Researcher: The target is a STAS domain-containing protein from Planctomycetota.

Target sequence: MANEFATLQLVQNGETTIVNFLDCENLDQINIAACREQITEIVQRNQTKTLSFEMSNVHLIPSGMLGLLASLRDIVSKIRILNPSDDVREVLEITKLNQIFDVRDEVVP

Starting binder sequence: SADERFYYDRYPLLKELLRNPNDPELRELYRNIFERFERGFLRNPPDSPELKEIYAELKAGYDKIQ

Predicted structure:
Amino acid sequence: MANEFATLQLVQNGETTIVNFLDCENLDQINIAACREQITEIVQRNQTKTLSFEMSNVHLIPSGMLGLLASLRDIVSKIRILNPSDDVREVLEITKLNQIFDVRDEVVP
Amino acid sequence: SADERFYYDRYPLLKELLRNPNDPELRELYRNIFERFERGFLRNPPDSPELKEIYAELKAGYDKIQ
């Protein structure tokens, strides 16, 4: 049930929570308000401390989505970006969000 | 124009950063991006009423977080 929402799929729950954007490669079609609501519910339900976004399928992330992720510093201790593409990594560097997010390359189940 | 594309591209990010007005790292990020926005805007003001409204909104946010 929880993983059927169009925006996010829960990959791992708990204090370190991992989500992905399913098979969506271009995040410009995602409704920001709906995504925020889904994330807030996941974080509250799991009492998430580290929220990780698995991004190996993501090729495009718009600035509104980046802003949403940054704003989550209100409700989690750490925001982690897993396996960003070269294009996403470049955007994180240009916006300096790579200084805000914990960017890592690691295998996710 | 290139300047106008930069303004539209950065506006959603800046709006979201204001949701954490007391976070010093997000404030500094807002300040850095907005100051570049403002320099371009004042040097070559667009005719667009929409971009003028965007600038006014972001300027108000900038002044609030100082």

Modeller: Every structure here, and every gain, loss or tie in binding, is computed rather than measured.

Researcher: How does the binder replacement L13F alter the predicted interaction?

Modeller: It diminishes it. Leu13, in the binder's first helix, rests against the target's Ser63 and Thr95. With phenylalanine there, no reliable pose emerges, perhaps because the ring fits poorly. The starting design remains the parent, the best so far.

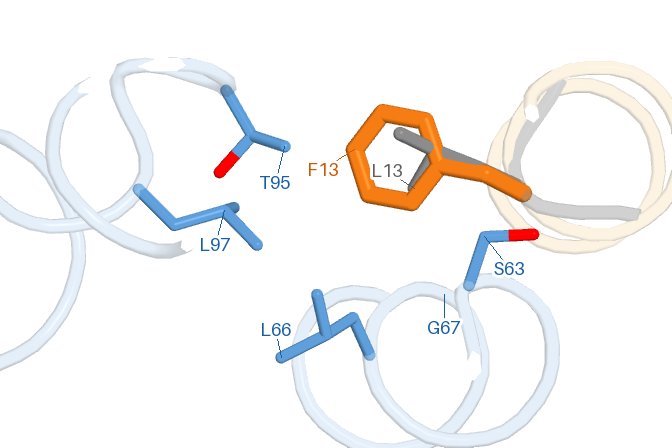
L13F near the target's Ser63, Thr95 and Leu97, with the old side chain gray, the new one orange and target residues blue. Here and below, any dashes link polar atoms that lie close in one sampled model; the text counts only contacts that most of the models share.

Researcher: What is the predicted effect of N32F+I33L on binding?

Modeller: Strongly positive. Neither second-helix position had a steady target contact. Now Phe32 lies against the target's Lys96, whose long aliphatic stem can suit a ring, and Leu33 grazes Thr95. The binder's Leu13 also gains packing on Leu66 and Leu97 and a backbone hydrogen bond to Ser63. The credit cannot be divided, and both replacements enter the parent.

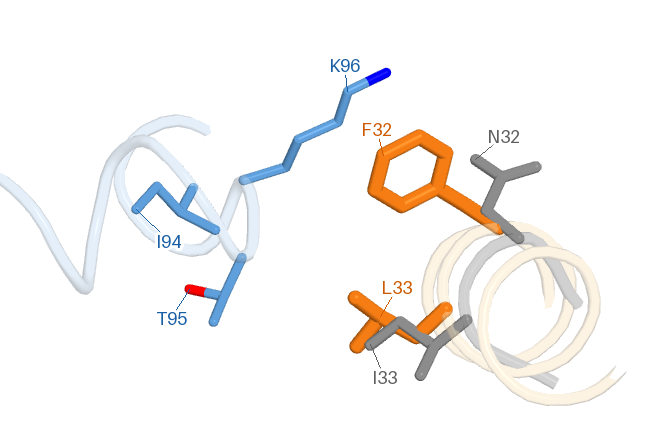
N32F+I33L beside the target's Ile94, Thr95 and Lys96.

Researcher: Judge R19Y+L33E: does predicted binding drop?

Modeller: Yes, steeply, and the parent stays. The binder's Arg19 lay against the target's Arg36 despite their like charges, while Leu33 brushed Thr95. Tyrosine would remove that repulsion and glutamate puts charge on a hydrophobic position, but without a dependable pose their effects cannot be separated.

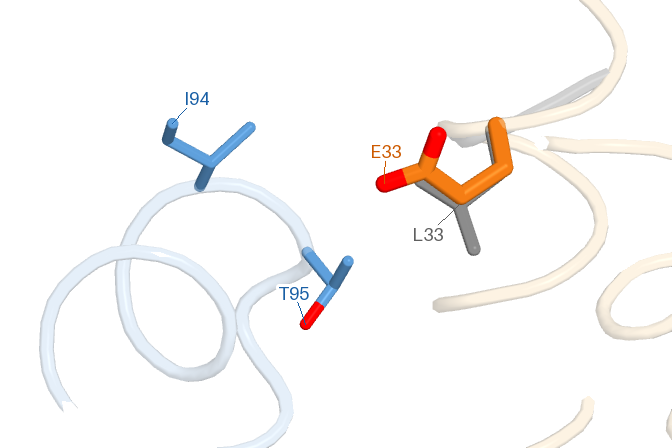
L33E laid onto the parent's pose, near the target's Ile94 and Thr95.

Researcher: Is L33E alone expected to keep, gain or lose binding?

Modeller: Likely to lose a great deal, again with no trustworthy pose. Leucine's contact with the target's Thr95 is light, but the site may be too sheltered for a carboxylate. This replacement suffices to explain the previous loss, leaving R19Y unjudged.

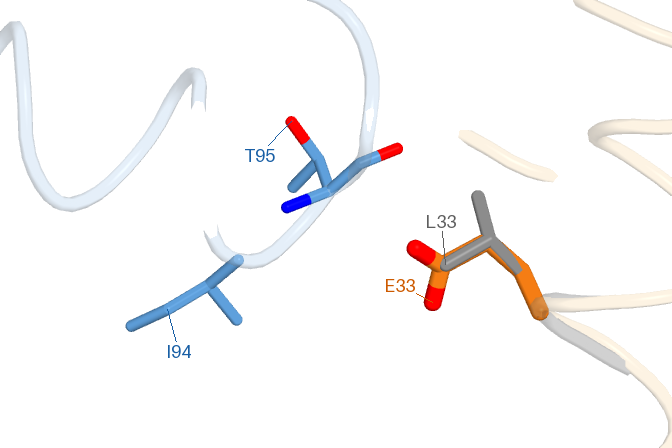
L33E near the target's Ile94 and Thr95.

Researcher: How does D23R change the modelled interaction?

Modeller: It greatly diminishes it. Asp23, in the binder's loop between the first two helices, forms a salt bridge with the target's Arg73. Arginine lies against Arg73 and Asp74, but brings like charges together, and the binder's Glu25 and Leu26 stop packing on Arg73. Repulsion is the likely cause.

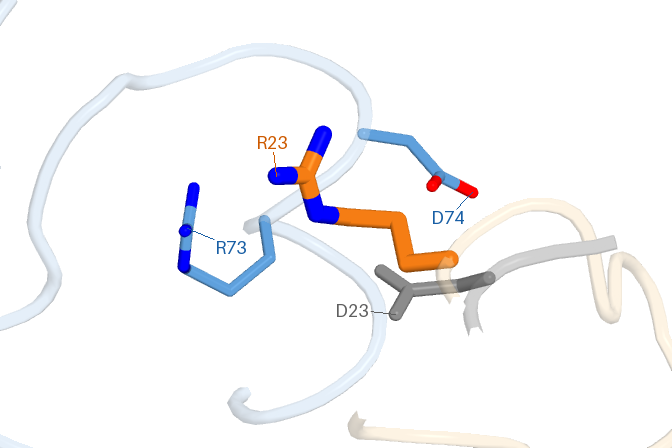
D23R beside the target's Arg73 and Asp74.

Researcher: What is the predicted effect of D9E?

Modeller: Neutral. In the binder's first helix, either acid makes a backbone hydrogen bond with the target's Ser63, so the extra length seems immaterial. The parent keeps Asp9.

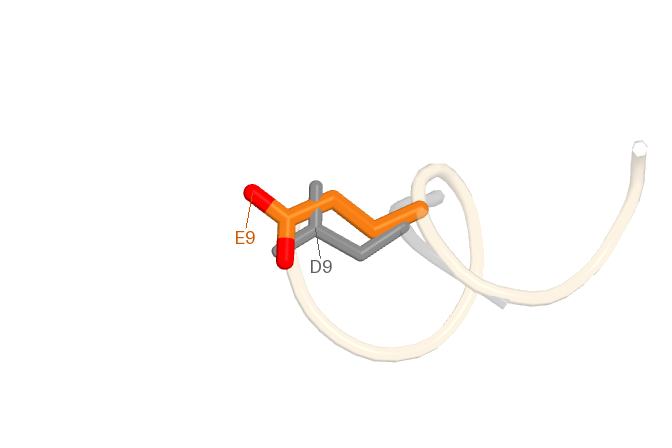
D9E, with no target residue close enough to be drawn.

Researcher: Does computed binding fall with R10F+D23E?

Modeller: Yes, it falls. The binder's Arg10 only skimmed the target's Ser63, whereas Phe10 packs on Thr95. Glu23 keeps the salt bridge to Arg73 but comes close to the negative Asp74, and the binder's Glu25 loses its packing on Arg73. The longer acid may be the problem, though neither replacement is isolated.

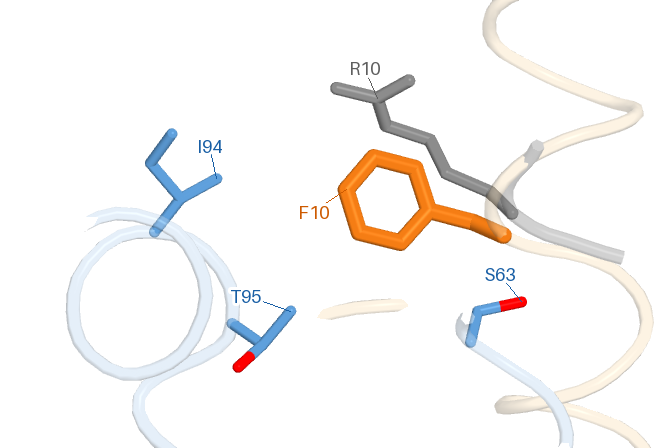
R10F with the target's Ser63, Ile94 and Thr95.

Researcher: Should we expect N20V+E25D to keep, gain or lose binding?

Modeller: Likely to gain. In the binder's loop, Asn20 hydrogen-bonded to the target's Asp74; valine gives up that bond and sits against Ser71 and Asp74. In the second helix, Asp25 preserves the salt bridge to Arg73 with a shorter side chain. Compact residues may suit this end, although the contacts don't show which matters. Both are carried forward.

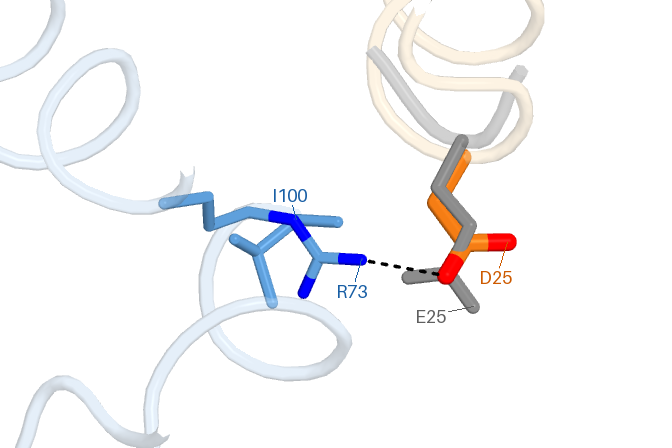
E25D beside the target's Arg73 and Ile100.

Researcher: What does L13N+F32W do to the predicted interaction?

Modeller: It weakens it severely, leaving no credible pose. The binder's Leu13 was nestled among the target's Ser63, Leu66, Thr95 and Leu97, and Phe32 covered Lys96. A polar amide seems ill suited to that largely hydrophobic patch, but tryptophan's bulk could also contribute.

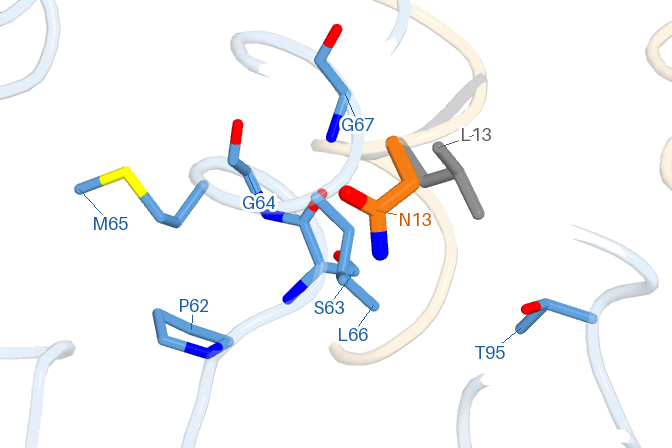
L13N laid onto the parent's pose, near the target's Ser63, Leu66 and Thr95.

Researcher: What effect on binding is predicted for L13M+V20M?

Modeller: Strongly negative. Met13 retains most of leucine's contacts but misses the target's Leu66, and the binder's Leu33 loses Thr95. Met20 touches Ser71 and Asp74, as valine did. Flexible methionines may fit less snugly than branched side chains, but the loss cannot be assigned to either one.

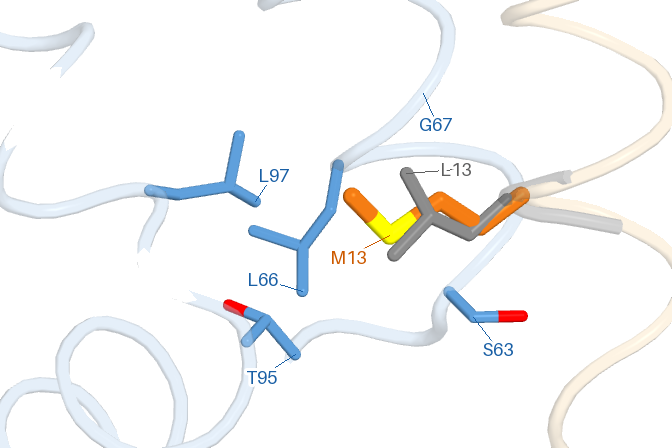
L13M among the target's Ser63, Leu66, Thr95 and Leu97.

Researcher: Judge P12D: does modelled binding drop?

Modeller: No, it climbs. The binder's Pro12 only grazed the target's Ser63 and Gly64, while Asp12 packs against Ser63. The backbone hydrogen bonds that the binder's Asp9 and Leu13 made with Ser63 give way to a different hydrogen bond from Asp9. Removing proline may also let the first helix settle better. Asp12 joins the parent.

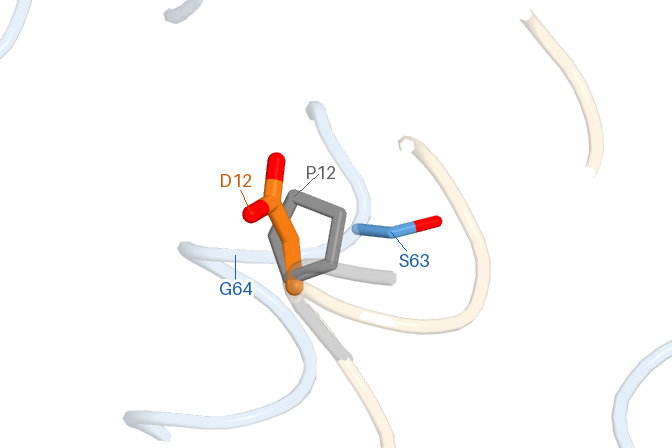
P12D beside the target's Ser63 and Gly64.

Researcher: Is N22K expected to keep, gain or lose binding?

Modeller: Likely to keep it. Neither asparagine nor lysine at this binder loop position makes lasting contact with the target, and the parent is unchanged.

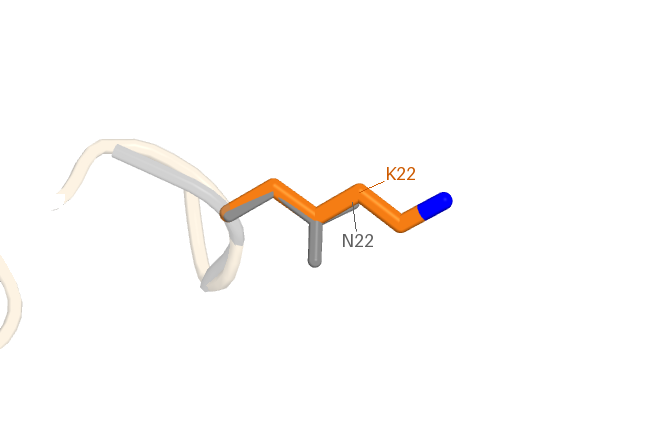
N22K, with no target residue close enough to be drawn.

Researcher: How does L13F+K52Q alter the computed interaction?

Modeller: It diminishes it. Phe13 still meets the target's Ser63, Leu66 and Leu97, but trades Thr95 for Gly67. The binder's Asp9 loses its hydrogen bond to Ser63, and its Leu29 comes off Leu97. Position 52, in the third helix, has no steady target contact either way, so suspicion falls on the ring.

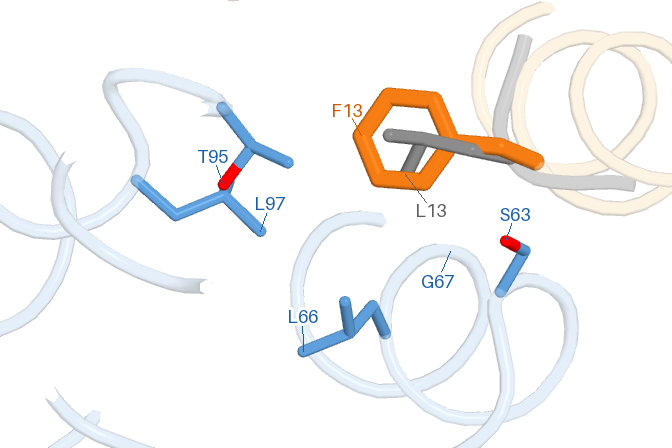
L13F among the target's Ser63, Leu66, Gly67, Thr95 and Leu97.

Researcher: And the predicted effect of D9S+L14Q?

Modeller: Strongly negative, and the pose shifts. Where the binder's Asp9 hydrogen-bonded to the target's Ser63, serine scarcely reaches it. Neither Leu14 nor Gln14, also in the first helix, holds a target contact. This candidate alone cannot say which replacement moves the binder.

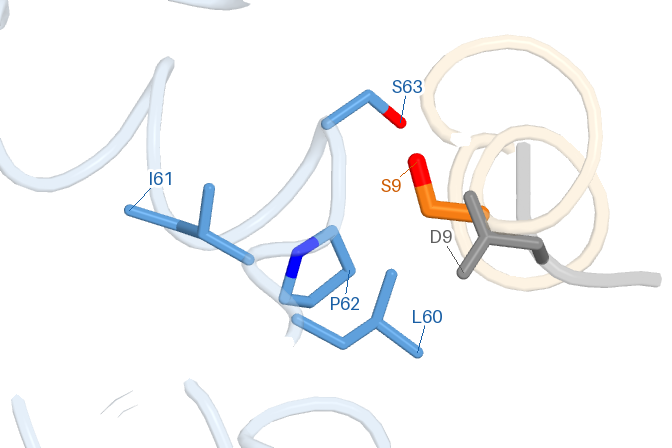
D9S with the old binder laid onto the new pose, near the target's Ile61, Pro62 and Ser63.

Researcher: Does predicted binding drop with L13F alone on the current parent?

Modeller: Yes, it drops. The ring again exchanges the target's Thr95 for Gly67, and the binder's Asp9 again loses its bond to Ser63. K52Q is therefore not needed for a loss. Hydrophobicity seems insufficient here; the site appears to prefer leucine's shape.

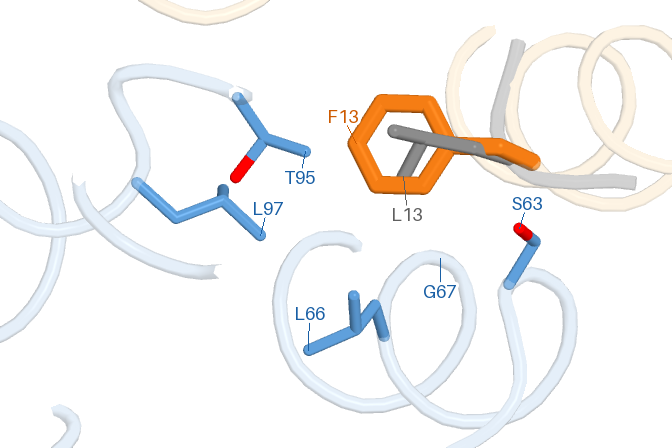
L13F with the target's Ser63, Leu66, Gly67, Thr95 and Leu97.

Researcher: Is D9S by itself expected to keep, gain or lose binding?

Modeller: Likely to keep it. Serine hydrogen-bonds to the target's Ser63 as aspartate does, so the charge appears dispensable. That points toward L14Q in the earlier pair. The parent retains Asp9.

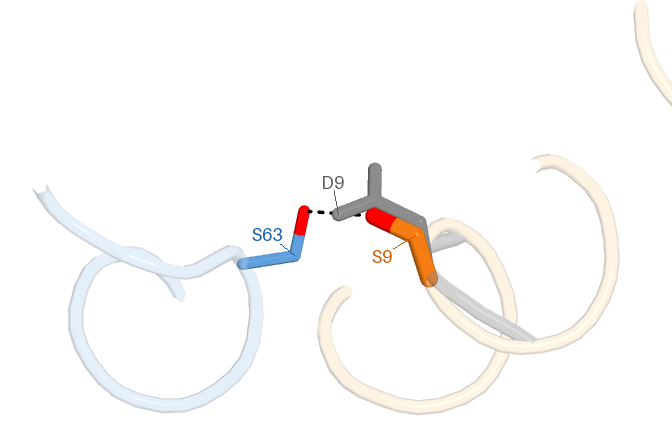
D9S beside the target's Ser63.

Researcher: How does E35K affect the modelled interaction?

Modeller: It leaves it essentially unaltered. This second-helix position of the binder has no steady target contact with either charge, and Glu35 stays.

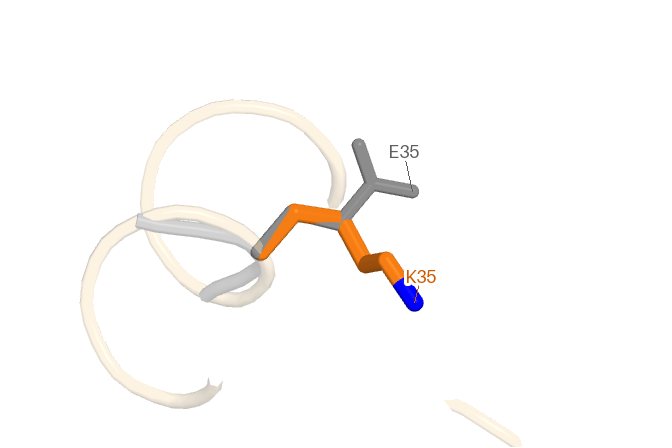
E35K, with no target residue close enough to be drawn.

Researcher: What effect is predicted for D9S+S48N?

Modeller: Neutral. Ser9 again maintains the hydrogen bond to the target's Ser63, and binder loop position 48 makes no regular contact as serine or asparagine. Neither is adopted.

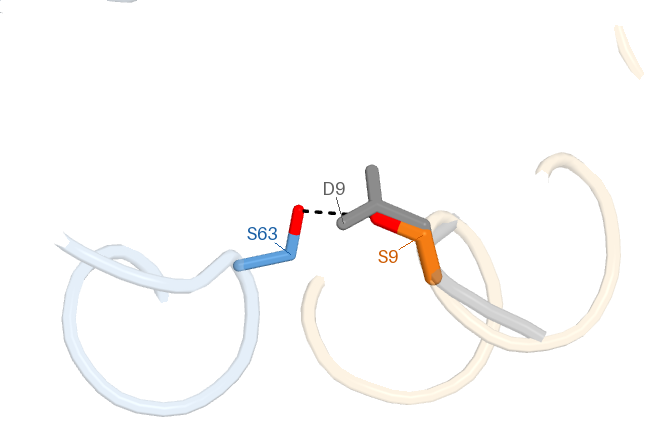
D9S next to the target's Ser63.

Researcher: Judge L14Q alone: does computed binding drop?

Modeller: Yes, sharply, which is enough to account for the loss with D9S+L14Q. Contacts with the target don't explain it, since neither residue has a steady one. Leu14 may support the binder's own core, holding its neighbour Leu13 in place, and polar glutamine would do that poorly.

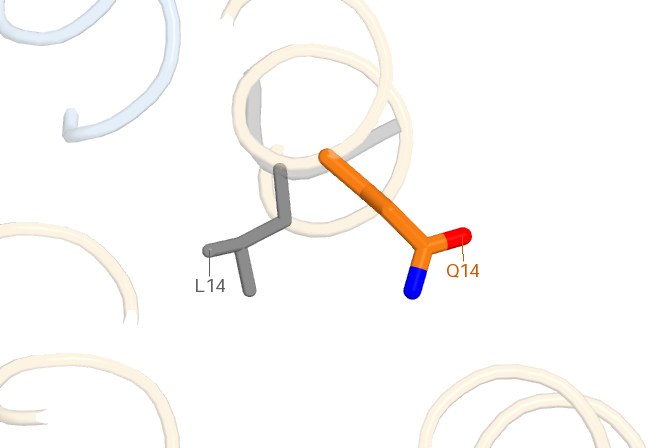
L14Q with the old binder laid onto the new pose, and no target residue close enough to be drawn.

Researcher: Which design is best overall?

Modeller: The one carrying P12D+N20V+E25D+N32F+I33L. It is predicted to bind far better than the start, with a confidently modelled interface.

Final binder sequence: SADERFYYDRYDLLKELLRVPNDPDLRELYRFLFERFERGFLRNPPDSPELKEIYAELKAGYDKIQ

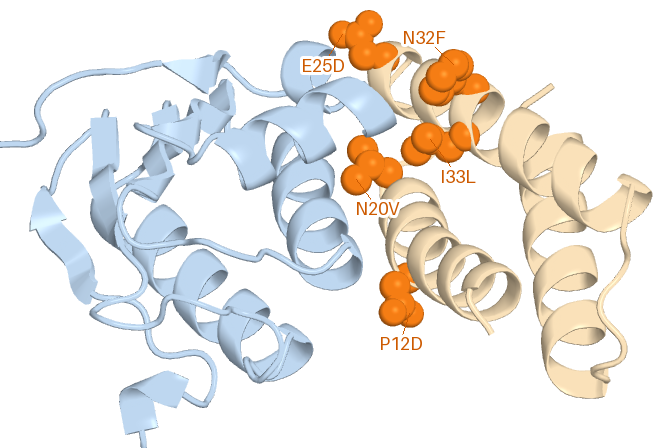
The final complex, with the target pale blue, the binder pale orange and side chains that differ from the start as orange spheres.

Researcher: What does this target want from a binder?

Modeller: The predictions favor a well-fitted hydrophobic centre. The binder's Leu13 sits among the target's Ser63, Leu66, Thr95 and Leu97, with Leu29 on Lys96 and Leu97, Phe32 on Lys96 and Leu33 on Thr95. The binder's Leu26 extends the packing to Ala70, Arg73 and Ile100, though it and Leu29 are never varied.

Around that centre they favor acids facing the target's arginines: Asp23 and Asp25 for Arg73, and the unvaried Glu16 for Arg36. Near the target's Ser63, binder position 9 accepts aspartate, glutamate or serine as a hydrogen-bonding partner, and position 12 prefers aspartate to proline. Compact Val20 lies against Ser71 and Asp74, though its benefit is seen only together with Asp25.

The replacements to avoid, by these predictions, are phenylalanine at binder position 13, arginine at 23, glutamate at 33 and glutamine at 14, where leucine matters without any steady target contact. Asparagine and methionine at 13 are also suspect, but appear only in pairs.